# Tuning a minibinder against a Burkholderiaceae phage protein

The target is a phage protein from Burkholderiaceae, or possibly one domain of it.

Target sequence: MSLTSLQAEHVAKVYPECRAEMTGYLKGSAQVVIYRQDECGDDVPPYAIRVEGTDFWIDCCATPEDARKRAEMLGLMVLKVQG

Starting binder: NLSRAKKKLSLMQMFRIRLKRAGVRPSDRQLARLTRILERKAGSIDALYRMVRERKLASARVEGNVLVFYDENGNVVFTVPKEEIFQ

Structure prediction before any mutation:
Amino acid sequence: MSLTSLQAEHVAKVYPECRAEMTGYLKGSAQVVIYRQDECGDDVPPYAIRVEGTDFWIDCCATPEDARKRAEMLGLMVLKVQG
Amino acid sequence: NLSRAKKKLSLMQMFRIRLKRAGVRPSDRQLARLTRILERKAGSIDALYRMVRERKLASARVEGNVLVFYDENGNVVFTVPKEEIFQ
Repeated sequence: MSLTSLQAEHVAKVYPECRAEMTGYLKGSAQVVIYRQDECGDDVPPYAIRVEGTDFWIDCCATPEDARKRAEMLGLMVLKVQG
Repeated sequence: NLSRAKKKLSLMQMFRIRLKRAGVRPSDRQLARLTRILERKAGSIDALYRMVRERKLASARVEGNVLVFYDENGNVVFTVPKEEIFQ
């Protein structure tokens, strides 16, 4: 199964060390949790998309709604929104 | 060209991976703190991002109470006391 254009663009933006794991989660339509993290400073959007059962970040967004849309655009399944 | 936020998120994720390989599982807060410390040592987020891409900051180890960061040749580049990030 190959990545969609949006998924491929997302993978291209991460460090090479992260690309294999990111690709696997996107191709596998991983289940994710959206949670508020505001401990990373003002320059990181507060709503993180994390793969369920791991500490792996897919992306961060400004609002929980944006995070849900981003996760869905990337083919991921949002299990819940915390915080 | 990546925004500052995307560079920071990518660096934090990469540092999490490297610290886990060194036997340490940092929280989001601890990763952000580490990244700020390394950003200051490198001079800017762009400089830190470039150092990592160019393998001038290539690995990390835990050596007692200190995190030690190495280039690809095994030379020490930065050290960070664990108390600065794990409190």

All structures and binding outcomes here are computer predictions, not measurements.

## Trial 1: R4N and R21H

The binder's R4 and R21, both on helix 1, form salt bridges with the target's D43 and E17, respectively. Swapping them for asparagine and histidine is predicted to be harmless. Neither replacement keeps a steady contact, so these bridges seem dispensable. The starting design remains the parent, the best design so far.

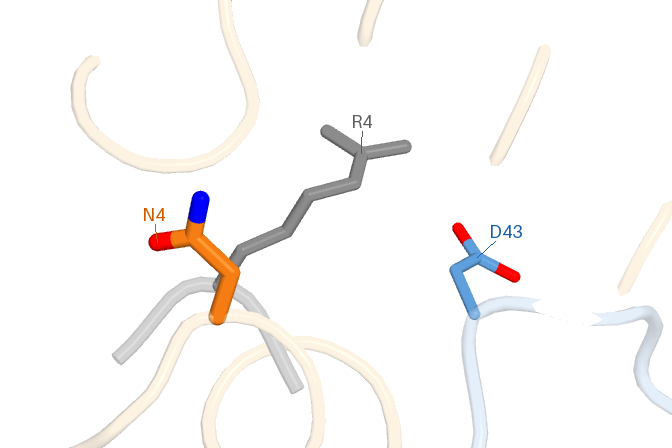
R4N beside target D43, with the old side chain gray, the new one orange and the target blue. Here and below, any dashes link polar atoms that lie close in one sampled model; the text goes by what most predictions agree on, which may be fewer bonds.

## Trial 2: L9S and R36Q

L9, on binder helix 1, rests against target W57, D59 and C60, while R36 on helix 2 has no steady partner. The pair ranks worse. Serine reaches only W57 and Q36 stays unengaged, suggesting that the loss of nonpolar bulk at position 9 is the cost.

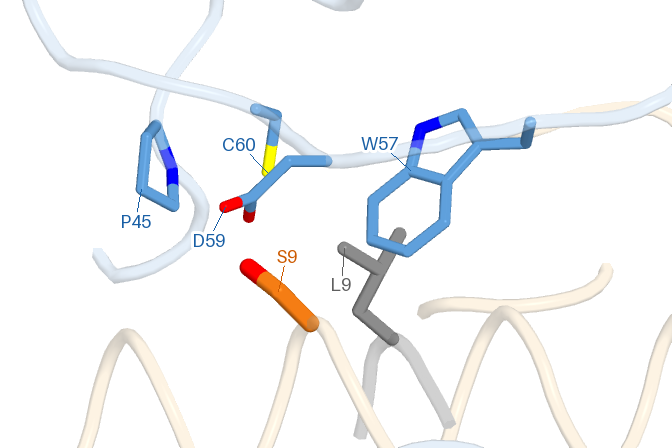
L9S with target P45, W57, D59 and C60.

## Trial 3: L2M, Q13F and R29N

Binder L2 touches target K13, and R29 pairs with target E39. Between them in sequence, Q13 lies against target C18, F56 and W57 and hydrogen-bonds to the W57 backbone. This variant ranks far worse, and the model cannot place it confidently. Phenylalanine's side chain cannot make glutamine's hydrogen bond, a plausible cause, though any of the mutations could contribute.

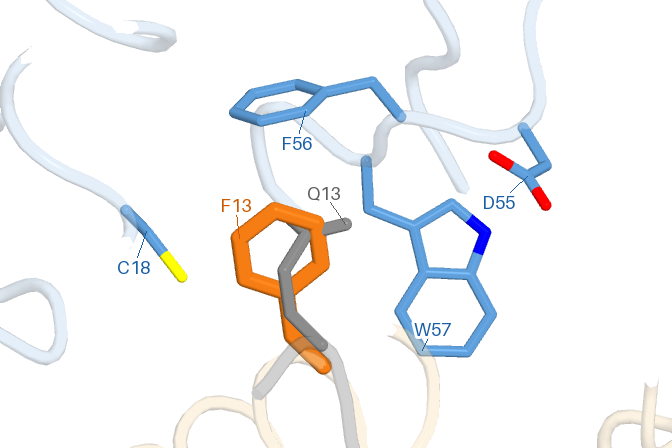
Q13F with target C18, D55, F56 and W57.

## Trial 4: R16Y and R25H

Both binder arginines engage target D55: R16 hydrogen-bonds to its backbone and also touches W57, while R25 forms a salt bridge from a loop. Replacing them is predicted to be harmful. No reliable binding pose emerges, so it is only a guess that D55 misses the positive charge.

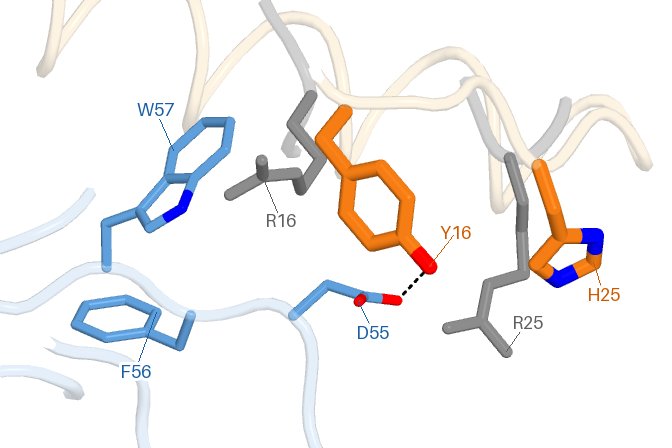
R16Y and R25H with target D55, F56 and W57.

## Trial 5: K8R and L9F

Binder K8 pairs with target D43, touches V44 and hydrogen-bonds to the C40 backbone. Its neighbor L9 sits on target W57, D59 and C60. Together the mutations rank far better, and this design becomes the parent.

R8 keeps the salt bridge, and binder R36 now bonds to the C40 backbone in its place. F9 retains leucine's partners and adds target V44 and A48. The larger ring probably fills this mostly nonpolar pocket more completely, although its effect is not isolated from R8's.

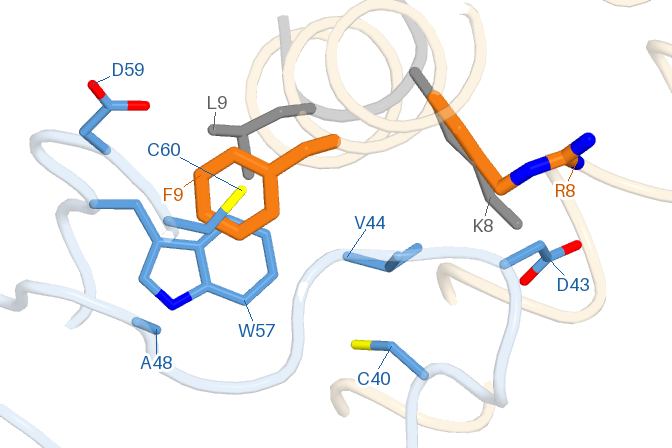
L9F and K8R with target C40, D43, V44, A48, W57, D59 and C60.

## Trial 6: F9A and D28N

F9 occupies that pocket, and D28 on binder helix 2 leans on target C40 and W57. The result ranks far worse than the parent. A9 touches only C60, N28 keeps only W57, and binder R16 loses a salt bridge to target D55. The emptied pocket is the likeliest explanation.

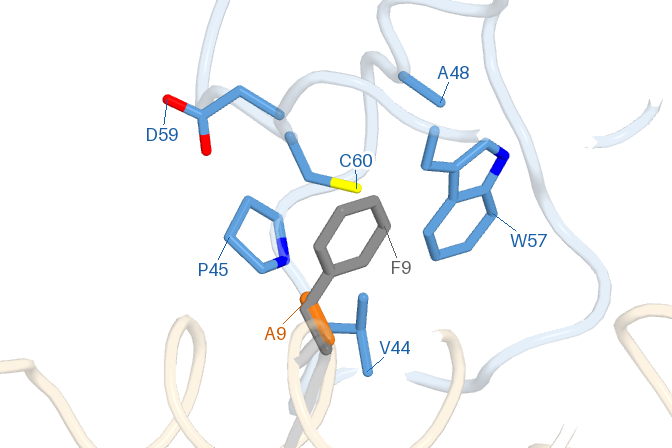
F9A with target V44, P45, A48, W57, D59 and C60.

## Trial 7: K6V and F9M

Next to the pocket that F9 fills, binder K6 pairs with target D59 and hydrogen-bonds to the C60 backbone. Changing both is predicted to be very harmful. V6 has no steady contact and M9 reaches only C60, so lost charge pairing and lost packing may both count.

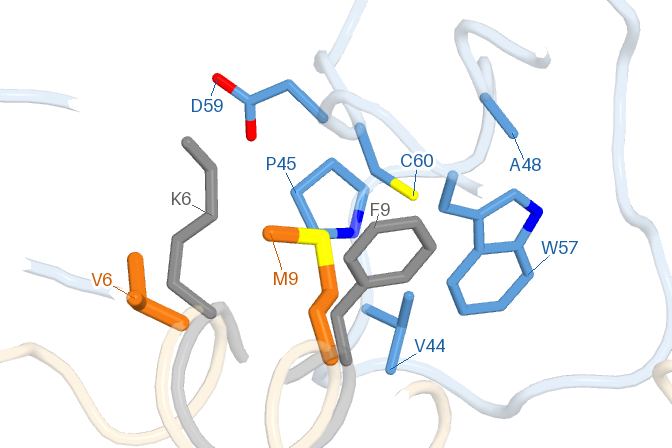
F9M and K6V with target V44, P45, A48, W57, D59 and C60.

## Trial 8: K6R, K20L and V52I

K6 holds target D59 and C60, K20 pairs with target D55, and V52 on binder helix 3 touches target Y15. These mutations rank worse. I52 stays on Y15, but R6 keeps only the D59 bridge and L20 merely grazes D55. Weaker polar anchoring along helix 1 may be responsible.

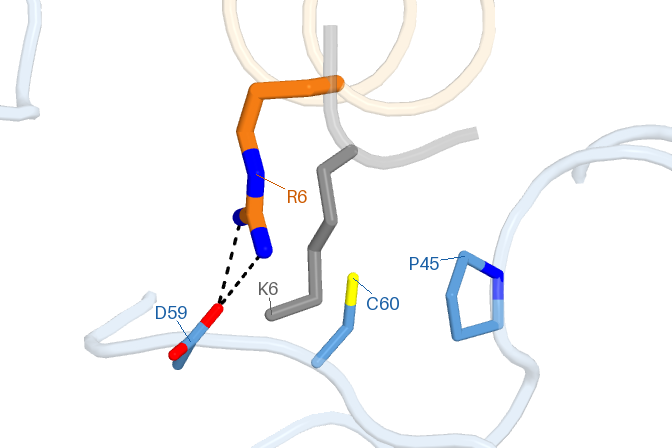
K6R with target P45, D59 and C60.

## Trial 9: A5R and F9V

Binder A5 touches target P45, one helical turn from F9 and its pocket. Here the prediction is harmful. R5 adds contact with target D43 and a hydrogen bond to the V44 backbone, but V9 loses V44, A48 and D59 while picking up P45. Arginine's gains apparently cannot offset the smaller side chain.

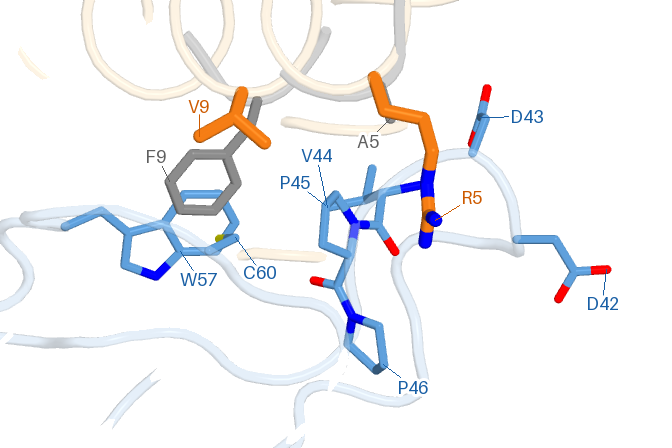
F9V and A5R with target D42, D43, V44, P45, P46, W57 and C60.

## Trial 10: R8L, M12L and R21K

On binder helix 1, R8 pairs with target D43 and touches V44, M12 lies on target C40 and W57, and R21 only brushes target E17. The combination ranks far worse. L12 keeps methionine's partners and adds V44, while K21 is unengaged. L8 still touches D43 but cannot balance its charge, which may be the main problem.

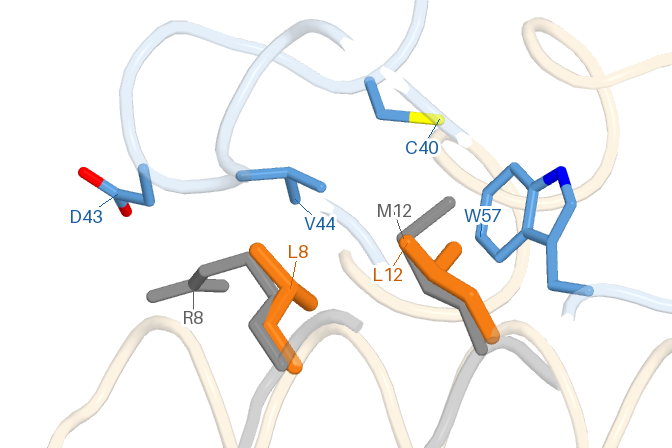
M12L and R8L with target C40, D43, V44 and W57.

## Trial 11: R8K, D28H and R36L

Binder R8 and R36 both form salt bridges with target D43, and R36 also bonds to the C40 backbone. D28 rests on target C40 and W57. Mutating the trio is predicted to be harmful. K8 keeps its bridge and H28 gains hydrogen bonds to target Y35 and W57, but L36 loses touch with the target. That loss may outweigh the additions.

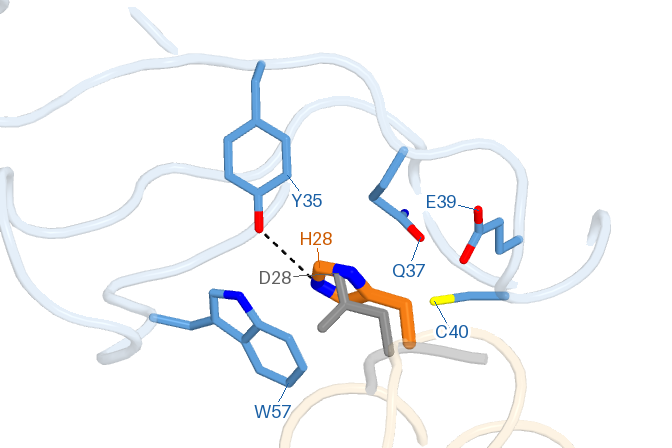
D28H with target Y35, Q37, E39, C40 and W57.

## Trial 12: F9M, L11V and R25H

In the parent, F9 fills its pocket, L11 touches target Y15 and R25 pairs with target D55. The variant ranks far worse. V11 keeps Y15, but H25 loses its partner and M9 misses target V44 and A48. Flexible methionine again looks like a poor substitute for the ring.

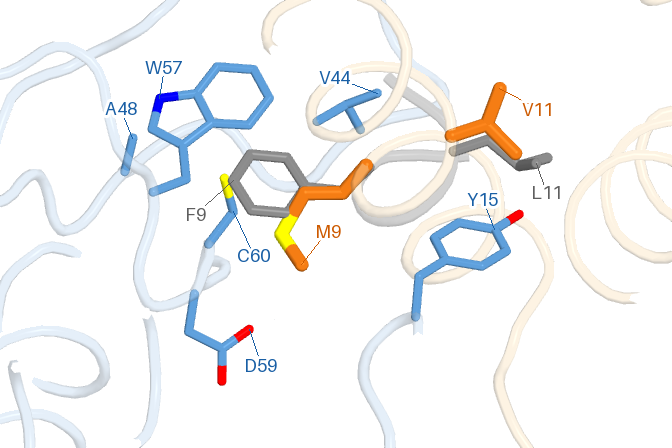
F9M and L11V with target Y15, V44, A48, W57, D59 and C60.

## Trial 13: A5Y, I17R and A32G

Binder A5 touches target P45, I17 skims target C18, and A32 on helix 2 sits against target C40. This set ranks worse, even though Y5 adds target D43 and R17 finds a salt bridge with target E21. G32 nearly loses C40, and glycine may also loosen the helix, but the contacts single out no clear cause.

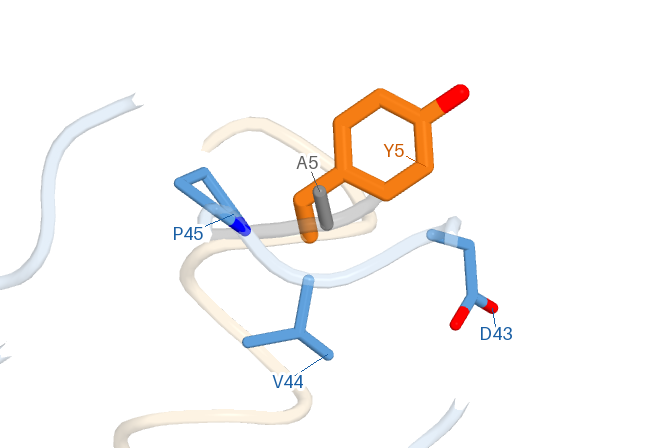
A5Y with target D43, V44 and P45.

## Trial 14: R8V and F9L

Binder R8 pairs with target D43, while F9 reaches across the pocket to target V44 and A48. Valine and leucine in their places are predicted to be strongly harmful. V8 forms no salt bridge, and L9 retreats to W57, D59 and C60. Both the charge and the ring's reach are probably missed.

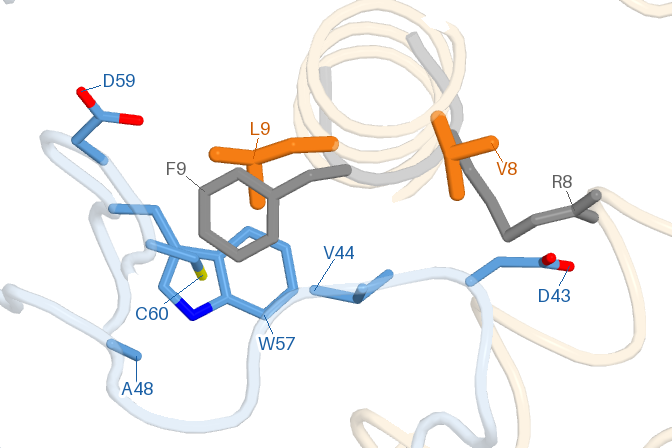
F9L and R8V with target D43, V44, A48, W57, D59 and C60.

## Trial 15: S10F, M12I and D28N

Binder S10 makes only glancing contact with target Y15, while M12 and D28 each touch target C40 and W57. The design ranks better and takes over as the parent.

F10 spreads across target V14, Y15, I58 and D59, covering largely nonpolar surface that serine left unused. I12 keeps methionine's partners. N28 touches W57 and E39, where a neutral amide may suit the acidic neighbor. The new ring is the most obvious gain, but the credit cannot be divided.

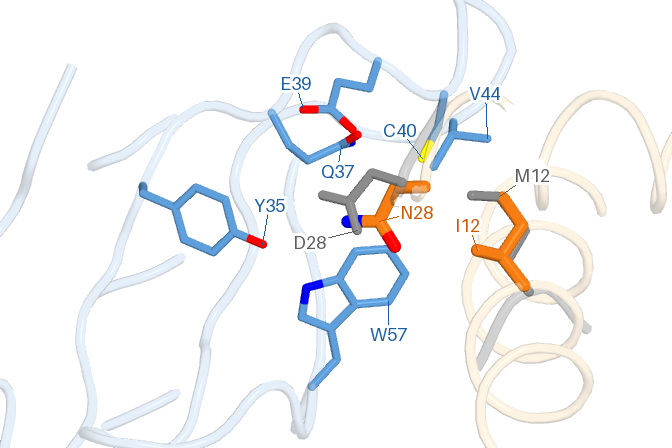
D28N and M12I with target Y35, Q37, E39, C40, V44 and W57.

## Trial 16: R8K, F9K and R36Y

The binder's R8 and R36 flank target D43, and F9 still occupies its pocket. Replacing all three ranks far worse, with no trustworthy pose. Burying a charged lysine among nonpolar residues would be costly, and tyrosine cannot reproduce R36's salt bridge.

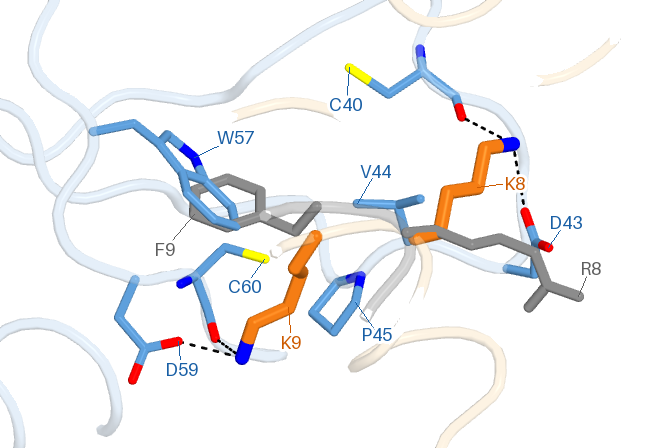
F9K and R8K with target C40, D43, V44, P45, W57, D59 and C60.

## Trial 17: N1H and A5K

N1, at the binder's tip, has no steady contact, and A5 touches target P45. The mutations are predicted to be harmless but bring no gain, so the parent stays. H1 grazes target K13 and K5 adds target D43, peripheral contacts that seem to count for little.

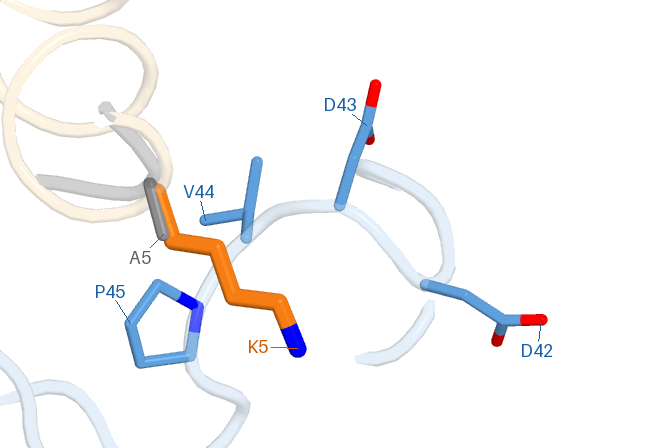
A5K with target D42, D43, V44 and P45.

## Trial 18: N1H, A5K and K20R

The same changes to unengaged N1 and to A5, on target P45, are joined by one at K20, which pairs with target D55. The ranking hardly moves, and the parent is kept. H1 is free, K5 gains a hydrogen bond to the target's D42 backbone, and R20 preserves the bridge. Either basic residue appears to serve at position 20.

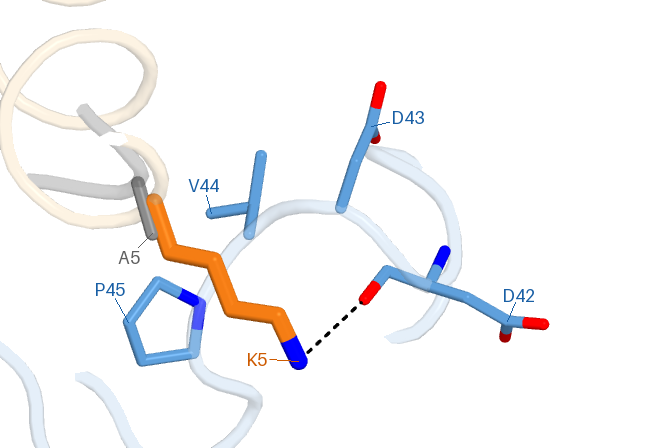
A5K with target D42, D43, V44 and P45.

## What this target wants

The best design comes from trial 15 and carries K8R, L9F, S10F, M12I and D28N. It ranks far better than the start, with a confidently predicted interface.

Final binder: NLSRAKKRFFLIQMFRIRLKRAGVRPSNRQLARLTRILERKAGSIDALYRMVRERKLASARVEGNVLVFYDENGNVVFTVPKEEIFQ

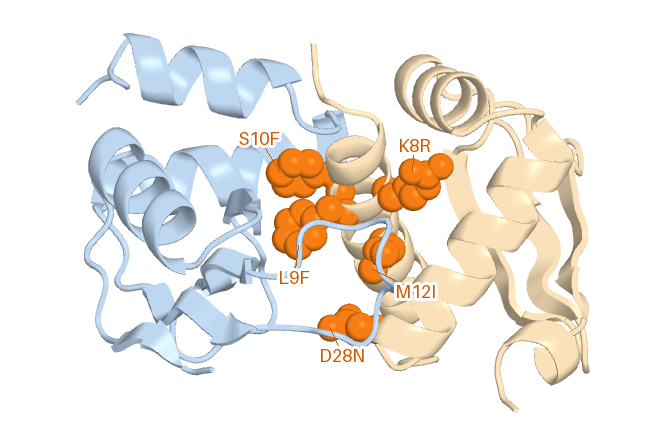
The final complex, with the target pale blue, the binder pale orange and side chains that differ from the start as orange spheres.

The predictions favor an aromatic core on binder helix 1. F9 fills the pocket formed by target V44, A48, W57, D59 and C60, and F10 covers V14, Y15 and I58. Nonpolar I12 lies on target C40 and W57, while Q13 supplies a hydrogen bond to the W57 backbone. Binder L11, M14, Y49, V52 and R53 gather around target Y15.

Around that core, the predictions favor basic side chains facing the target's acids: K6 at D59, R8 and R36 at D43, and R16 and K20 at D55. Binder positions 1, 4, 5 and 21 look more forgiving.

The changes to avoid are a smaller or charged residue at position 9, a nonpolar one at 6, 8, 20 or 36, and probably bulky aromatics at 13 or 16. Since every trial combines mutations, these preferences for individual positions remain inferences.